Designing a minibinder against a Knr4/Smi1-like domain-containing protein

This site poses a problem of mixed chemistry. Acidic side chains lie near hydrophobic ones, across helices, strands and loops. A binder must cover the nonpolar surface while finding partners for any charged groups it shields from water.

Target sequence: MWKNMILEIGDILKSVNYKLNTPATDTEVQRLREHVKEKFNVDLPSEYEEFLKTVNGLDFDGLVLYGVDSSLLETKKDEHICGFIDTNEIWYENEFQKEYLFFGDSNIAWFCKSLSDGTYLELDKPSGTVMNTYNDFNTMLEEALKITLL

Starting binder, a helical design of 68 residues: MRRYRRFMSRYRRRFREAIRRGDEEEFFRVYEEAVEDALREGDVDLEDVFFQLRIYLAMFELHRRRRQ

Predicted starting complex, target first:
């Protein structure tokens, strides 16, 4: 389960005097959900919302998983958060990429959901070639974390 | 900044291979090379580089423990 991999990353970070990002609150996730609906006309997957309430984004050994944008947080935190909305807007500057809702990326991959059929995908960066498909967010998340931890 | 990610990407595969194999000699060879290059190149954020190097050290120790 991906939560155990998050705990392992947390232990690694603690050994170097860092910690995981603070979990997003219910209110913060609700704000993100509302803004994503307004800006992109899509719903957030409930499994991604569970991730956010466990850790508000992650930046570890080349893997970036997006979190609730800092402008939506209830309190200012001194934490590195790659904003979900801001980052999707960057990817949407390319018409090809408006087909997806992006949750994270590395130097060689995007991790996203196809808006046309709901499939979760790993896309090759920069070609956009589908490298893997997943049935749900949690499976995609587990594979991304597993590869990064190796 | 993004420069440190590009800089660290030069070494990532070698670090990960050394960690997987438990190859302490290769691990520290790569480590020293990255430190020397970071100091020479002046335009990379040294704090970010040293943070990532500490992460690789922690991962090396974790992987070594698992092999025992």
């Amino acid at each position: 389960m991906w939560k155990n991999m998050i705990l392992e990353i947390g232990d690694i970070l603690k050994s170097v005097n860092y910690k995981l990002n603070t979990p997003a609150t219910d209110t913060e996730v609700q704000r993100l959900r509302e803004h994503v609906k307004e800006k992109f006309n899509v719903d957030l997957p409930s499994e991604y919302e569970e991730f956010l309430k466990t850790v508000n984004g992650l930046d570890f050994d080349g893997l970036v998983l997006y979190g609730v944008d800092s402008s939506l947080l209830e309190t200012k935190k001194d934490e590195h958060i790659c904003g979900f909305i801001d980052t999707n807007e960057i990817w949407y500057e390319n018409e090809f990429q408006k087909e997806y809702l992006f949750f994270g990326d590395s130097n060689i991959a995007w991790f996203c959901k196809s808006l046309s059929d709901g499939t979760y995908l790993e896309l090759d960066k920069p070609s956009g070639t589908v490298m893997n498909t997943y049935n749900d967010f949690n499976t995609m998340l587990e594979e991304a974390l597993k590869i990064t931890l190796l | 900044m993004r420069r440190y990610r590009r800089f660290m990407s030069r070494y990532r595969r070698r670090f990960r291979e050394a960690i997987r194999r438990g190859d302490e000699e290769e691990f520290f060879r790569v480590y020293e090379e990255a430190v020397e290059d970071a100091l020479r190149e002046g335009d990379v954020d040294l704090e970010d580089v040293f943070f990532q190097l500490r992460i690789y050290l922690a991962m090396f120790e974790l992987h070594r423990r698992r092999r025992q």

The structures and the effects of every sequence change are computed, not measured. Each mutant is compared with the parent, the best design so far, and takes its place only by improving on it.

1. Problem: What happens when binder tyrosine 56, in helix 3, is changed to glutamine? Solution: The mutant is predicted to bind worse. Tyr56 both hydrogen bonds to target Asp61 and rests against it, whereas glutamine keeps only the bond. The ring's packing probably matters, although other contacts shift too, including the loss of binder Gln52's bond to Asp61.

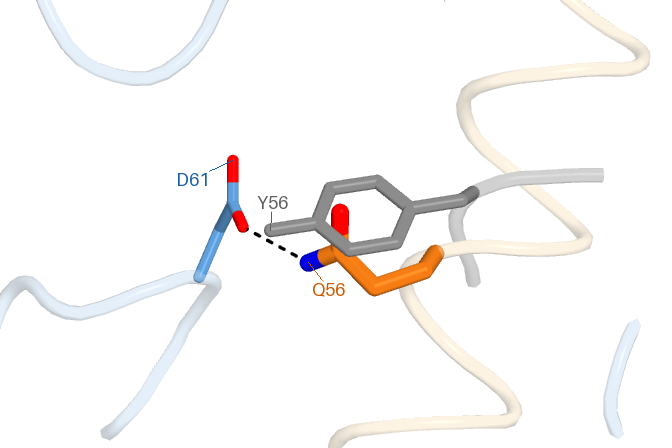
Tyrosine 56 to glutamine beside target Asp61, with the old side chain gray, the new one orange and target residues blue. Throughout, dashed lines are the polar contacts of just the one model drawn; some don't hold up in repeat predictions, and the text doesn't count them.

2. Problem: How does changing serine 9 to alanine, in binder helix 1, affect the design? Solution: Computed binding is essentially unchanged. Both residues only graze target Asn107, so the serine hydroxyl seems to contribute little.

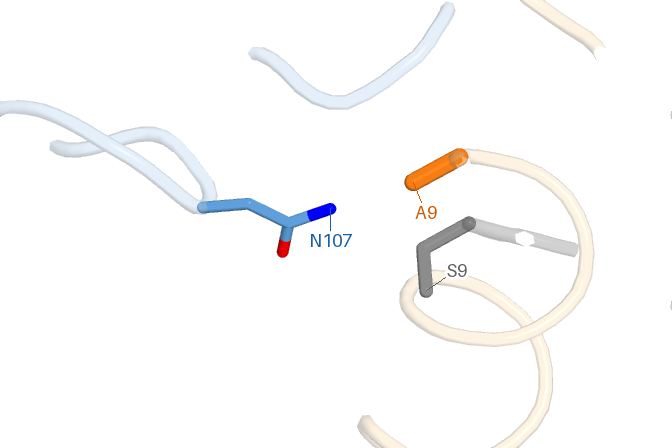
Serine 9 to alanine, shown with target Asn107.

3. Problem: What follows from changing binder tyrosine 56 to phenylalanine? Solution: This mutant comes out far behind in the prediction, and no reliable bound arrangement emerges. Phenylalanine retains the ring but lacks the hydroxyl needed to hydrogen bond to target Asp61. A purely nonpolar group probably suits that carboxylate poorly, though there are no dependable contacts to confirm it.

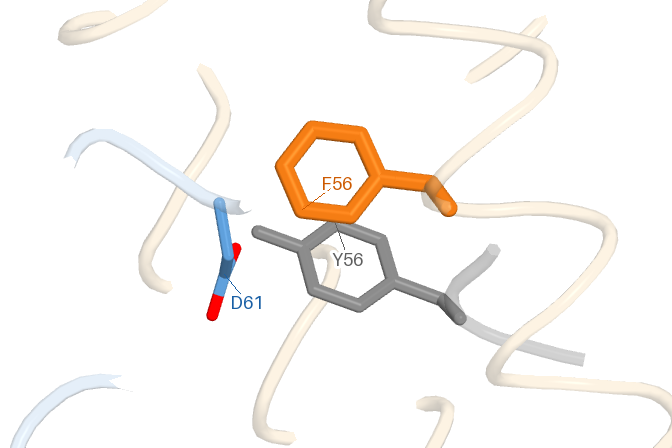
Tyrosine 56 to phenylalanine, shown with target Asp61.

4. Problem: Near the end of binder helix 3, what is the effect of arginine 66 to leucine? Solution: Mutant and parent are about level in the prediction. The salt bridge to target Glu8 disappears and leucine finds no lasting contact, while binder Arg12 gains a bond to the backbone of target Ile147. The bridge appears dispensable, perhaps because water competes well for charges near a helix end.

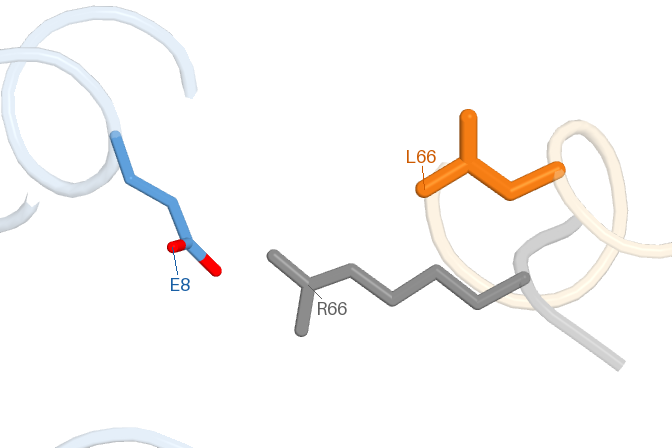
Arginine 66 to leucine, shown with target Glu8.

5. Problem: How does the binder fare with tyrosine 56 to aspartate? Solution: Computed binding goes down. A hydrogen bond and packing against target Asp61 give way to two neighboring negative charges, which should repel. Binder Arg12 and Gln52 also lose hydrogen bonds to Asp61, although binder Arg16 gains one. Of the residues tried at position 56, only tyrosine combines a ring with a hydrogen bond donor.

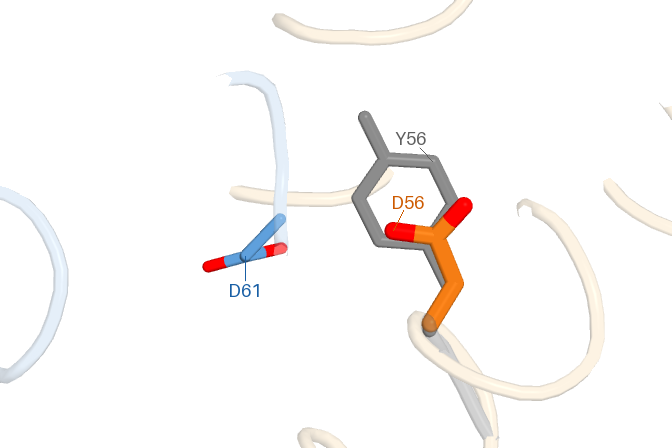
Tyrosine 56 to aspartate near target Asp61, with the old binder laid onto the new pose.

6. Problem: What results from leucine 62 to glycine, in binder helix 3? Solution: The prediction hardly moves. Leucine lies against target Glu8, and glycine, having no side chain, gives up that contact. Binder Arg12 again picks up the backbone of target Ile147. The leucine's packing apparently adds little.

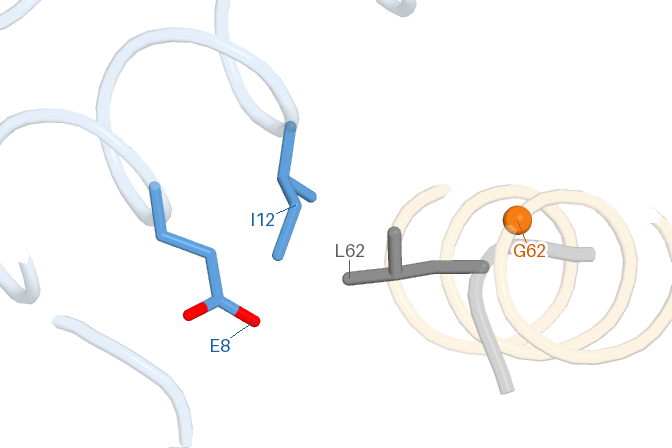
Leucine 62 to glycine, shown with target Glu8 and Ile12.

7. Problem: In binder helix 1, what does arginine 16 to glutamine do? Solution: The mutant is inferior by the computed score. Arg16 forms a salt bridge with target Asp61, hydrogen bonds to the backbone of target Ile147 and Thr148, and lies against target Leu150. Glutamine keeps only a hydrogen bond to Asp61. Being shorter and neutral, it seems unable to link both parts of the site.

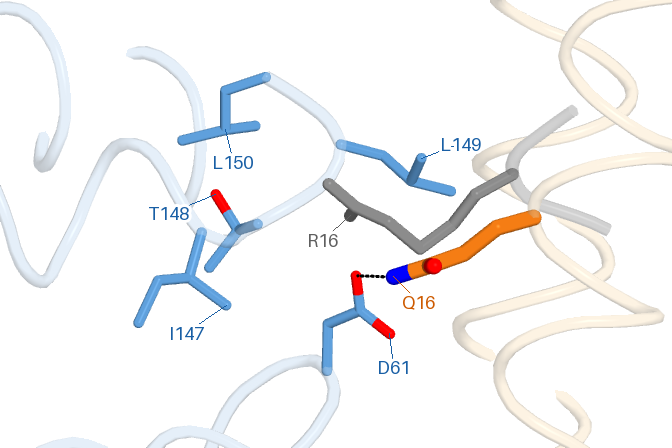
Arginine 16 to glutamine, shown with target Asp61 and Ile147 through Leu150.

8. Problem: What is the outcome of changing binder arginine 16 to methionine? Solution: Predicted binding weakens. Methionine preserves the packing against target Leu150 but supplies neither the salt bridge nor the backbone bonds. This suggests that a long, flexible chain cannot stand in for arginine without its charged tip.

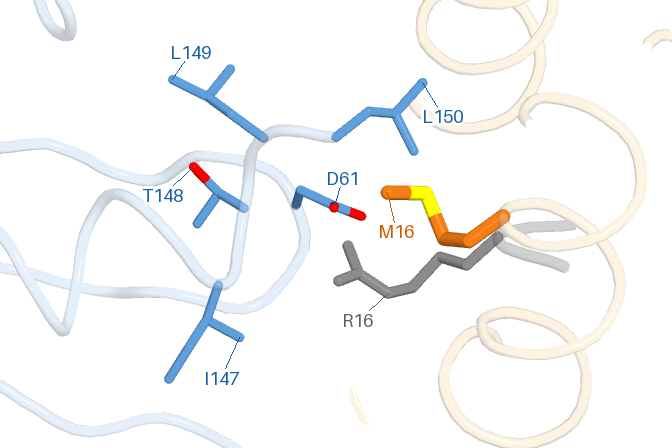
Arginine 16 to methionine, shown with target Asp61 and Ile147 through Leu150.

9. Problem: One turn earlier in binder helix 1, how does arginine 12 to histidine compare? Solution: Computed binding falls sharply. Arg12 engages target Asp61 through both a salt bridge and a backbone hydrogen bond, while histidine merely rests against it. Histidine is shorter and usually uncharged, which plausibly explains the loss. New packing between binder Ser9 and target Asn107 does not make up for it.

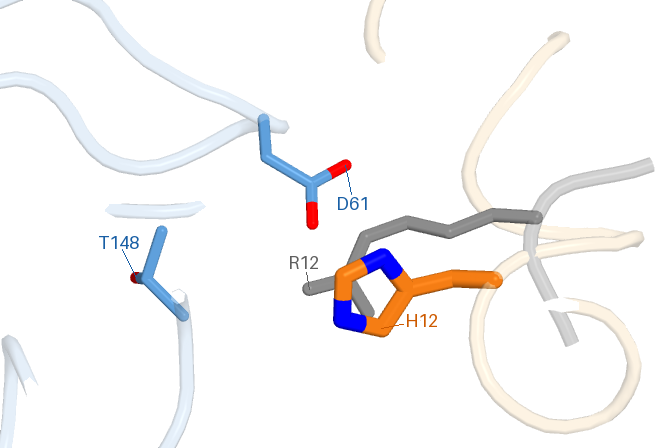
Arginine 12 to histidine, shown with target Asp61 and Thr148.

10. Problem: What happens with glutamine 52 to arginine, in binder helix 3? Solution: The mutant comes out ahead in the prediction and becomes the parent. A hydrogen bond to target Asp61 is exchanged for a salt bridge with target Asp59. Binder Tyr4 gains a bond to Asp59, and binder Arg5, originally paired with Asp59, now engages target Val64 and Asp105. Some of these shifts also occur in inferior mutants, so the new bridge is the likelier source of the gain.

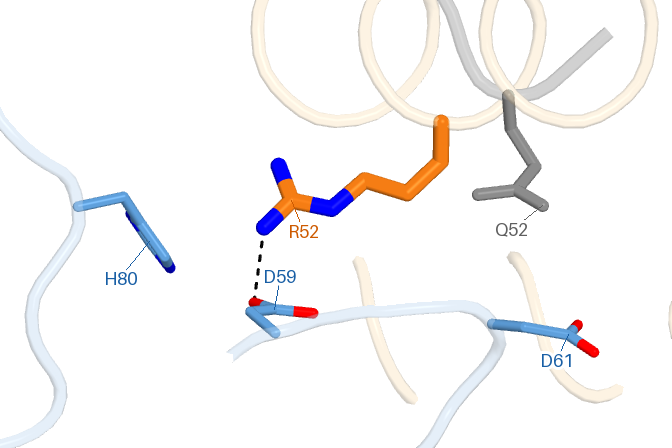
Glutamine 52 to arginine, shown with target Asp59, Asp61 and His80.

11. Problem: With Arg52 in the parent, what does binder arginine 16 to methionine do? Solution: It is predicted to bind far worse, and its placement on the target becomes uncertain. In this parent, Arg16 pairs with target Asp61 and bonds to the backbone of target Ile147, Thr148 and Leu149. Methionine cannot supply that network, and Arg52 evidently does not compensate.

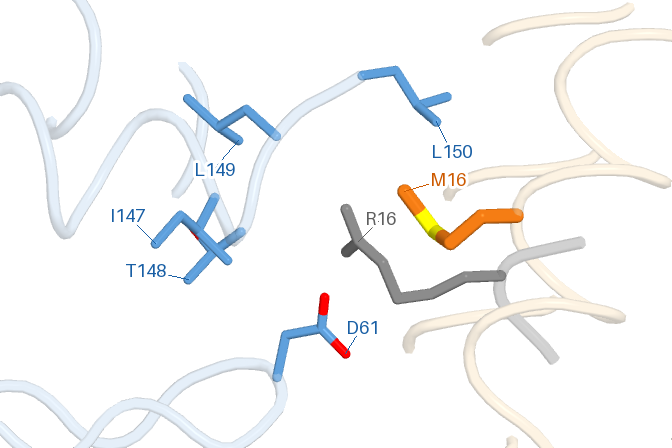
Arginine 16 to methionine, shown with target Asp61 and Ile147 through Leu150.

12. Problem: Early in binder helix 1, what follows from tyrosine 4 to leucine together with arginine 5 to serine? Solution: The pair falls behind in the prediction. Leucine loses tyrosine's bond to target Asp59. Serine makes a backbone hydrogen bond with target Asn107 but gives up arginine's contacts with target Val64 and Asp105. Binder Arg52 also loses its salt bridge. Weaker pairing with the aspartates is a likely cause, but neither replacement can be singled out.

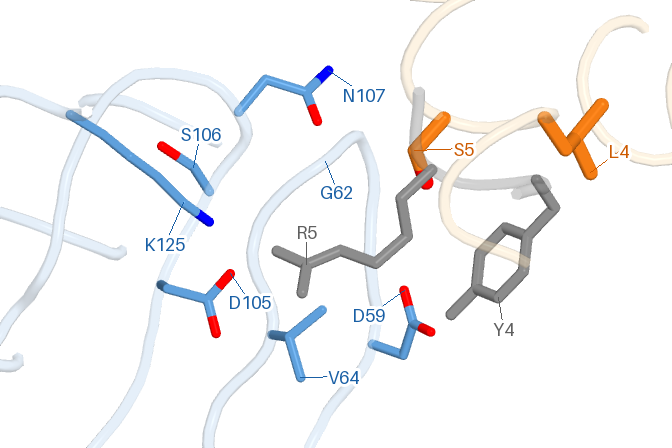
Tyrosine 4 to leucine and arginine 5 to serine, with target residues including Asp59, Val64, Asp105 and Asn107.

13. Problem: How does the binder respond to arginine 12 to phenylalanine combined with arginine 16 to tyrosine? Solution: Computed binding drops steeply. Phe12 lies against target Asn107 and Tyr16 against target Leu150, but both salt bridges to target Asp61 vanish, along with the backbone bonds. Aromatic packing seems a poor substitute for these polar links, though each replacement's share is unknown.

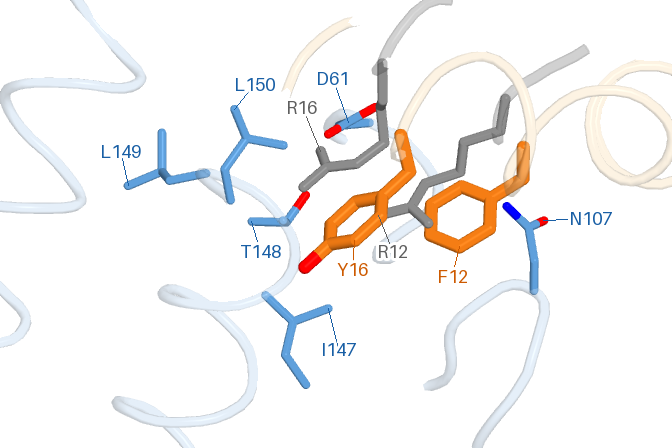
Arginine 12 to phenylalanine and arginine 16 to tyrosine, with target Asp61, Asn107 and Ile147 through Leu150.

14. Problem: What is the effect of binder arginine 16 to lysine? Solution: The mutant is predicted to bind worse. Lysine keeps the salt bridge to target Asp61 and the packing on target Leu150, but bonds to the backbone of Thr148 and Leu150 instead of Ile147, Thr148 and Leu149. Binder Ile19 and Met59 also lose touch with Leu150. Charge alone appears insufficient, and arginine's broad guanidinium group may fit this backbone better.

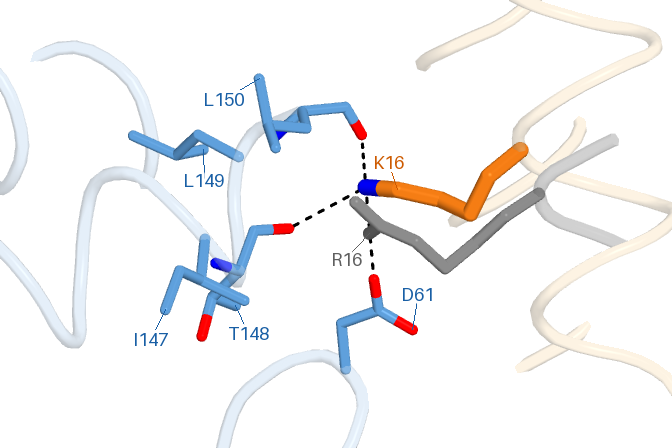
Arginine 16 to lysine, shown with target Asp61 and Ile147 through Leu150.

15. Problem: In binder helix 3, what results from arginine 54 to alanine plus leucine 62 to arginine? Solution: Computed binding goes up, and both replacements pass into the new parent. Ala54 rests against target Val16, whose backbone the arginine had hydrogen bonded. Arg62 keeps the contact that leucine makes with target Ile12 in the parent and adds a salt bridge to target Asp11. A long chain with a charged tip could suit this mixed patch, but either replacement may be responsible.

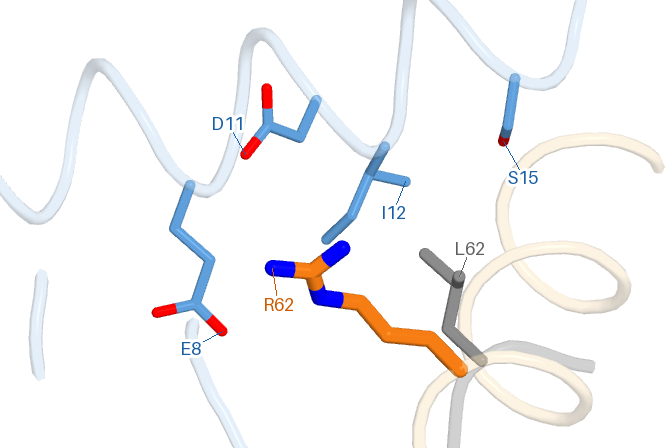
Leucine 62 to arginine, shown with target Glu8, Asp11, Ile12 and Ser15.

16. Problem: What happens when binder serine 9 to aspartate accompanies arginine 52 to phenylalanine? Solution: The mutant is far inferior by the computed score. Asp9 gains a hydrogen bond to target Asn107, but Phe52 abandons the salt bridge to target Asp59 and makes no lasting contact. Binder Tyr4 and Arg5 lose their bonds to target Asp59 and Asp105, respectively. Removing a positive charge and adding a negative one could both hurt near these aspartates, and the effects cannot be separated.

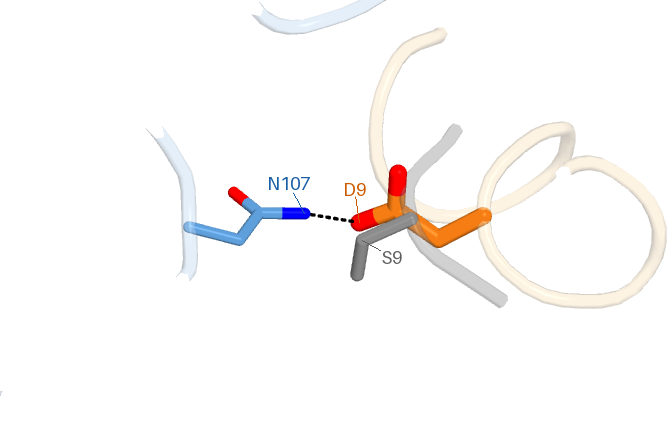
Serine 9 to aspartate, shown with target Asn107.

17. Problem: How does binder arginine 5 to valine fare? Solution: It comes out behind in the prediction. Arg5 lies against target Val64 and holds target Asp105 by a salt bridge and a backbone bond, despite the like charge of target Lys125 nearby. Valine only brushes target Asn107, while binder Arg2 takes up contact with Val64. As with serine here, the missing reach and charge probably matter.

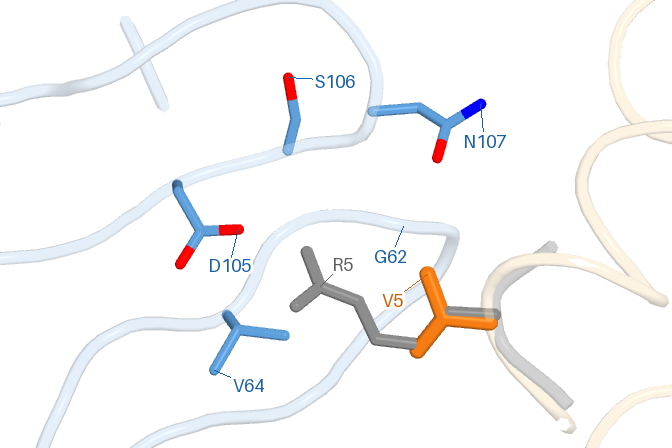
Arginine 5 to valine, with target residues including Val64, Asp105 and Asn107.

18. Problem: In binder helix 3, what does phenylalanine 51 to leucine do? Solution: The mutant is predicted to bind better and becomes the parent. Phenylalanine touches target Leu13 and Tyr18, whereas leucine touches only Tyr18. The contacts do not explain the gain, though a smaller hydrophobic residue may fit more comfortably.

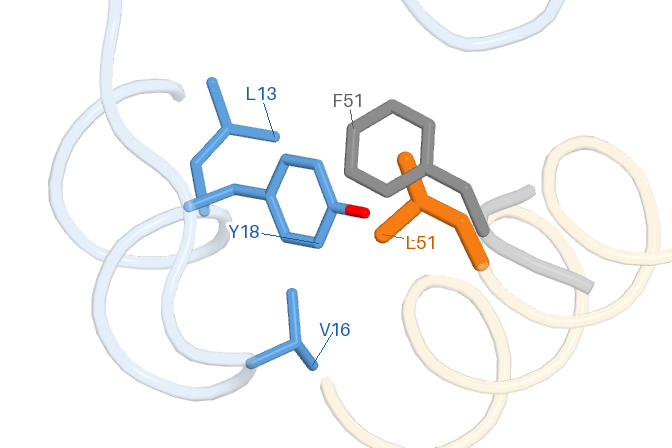
Phenylalanine 51 to leucine, shown with target Leu13, Val16 and Tyr18.

19. Problem: In the loop that begins the binder, what follows from methionine 1 to glutamine? Solution: Computed binding stays about the same, so methionine remains. Either residue only skims target Asn107, consistent with a minor role at the interface.

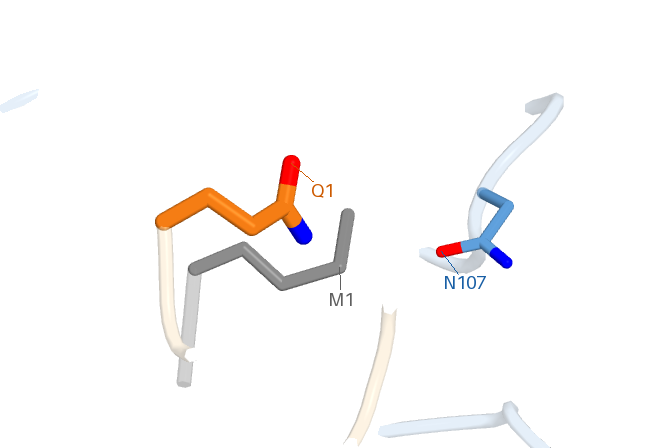
Methionine 1 to glutamine, shown with target Asn107.

The best design is mutant 18, which carries Leu51, Arg52, Ala54 and Arg62. It comes out far ahead of the starting binder in the prediction, with a confidently modelled interface.

Final sequence: MRRYRRFMSRYRRRFREAIRRGDEEEFFRVYEEAVEDALREGDVDLEDVFLRLAIYLAMFERHRRRRQ

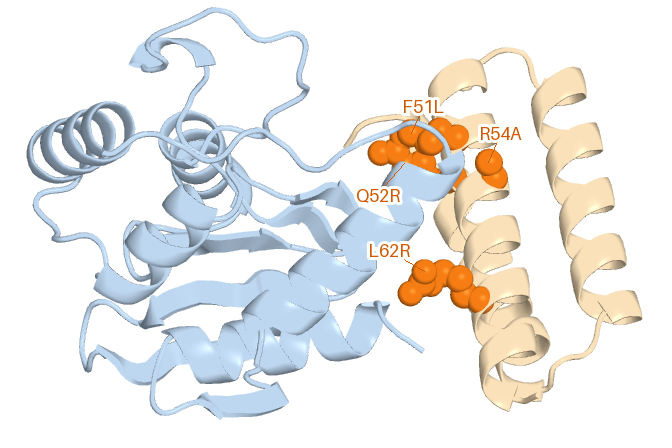
The final complex, with the target pale blue, the binder pale orange and side chains that differ from the start as orange spheres.

The predictions favor a binder organized around the target's aspartates. Target Asp61 is best met by binder Arg12 and Arg16, which also reach the backbone near the target's C-terminus, and by Tyr56, which offers both a ring and a hydroxyl. Binder Arg52, joined by Tyr4, suits target Asp59, and binder Arg5 suits target Asp105.

Alongside this network, binder Leu51, Ile55 and Met59 cover the hydrophobic patch of target Ile12, Leu13, Tyr18, Phe60 and Leu150. Leucine is preferred to phenylalanine at 51, while Ile55 and Met59 are untested. Ala54 and Arg62 are favored as a pair, although Arg62's bridge to target Asp11 is absent from the final model. Binder positions 1, 9 and 66 tolerate the single replacements tried. The predictions argue against putting a negative charge beside Asp61, removing either the ring or the hydroxyl of Tyr56, or trading the arginines at 5, 12 and 16 for shorter or neutral residues, including even lysine at 16.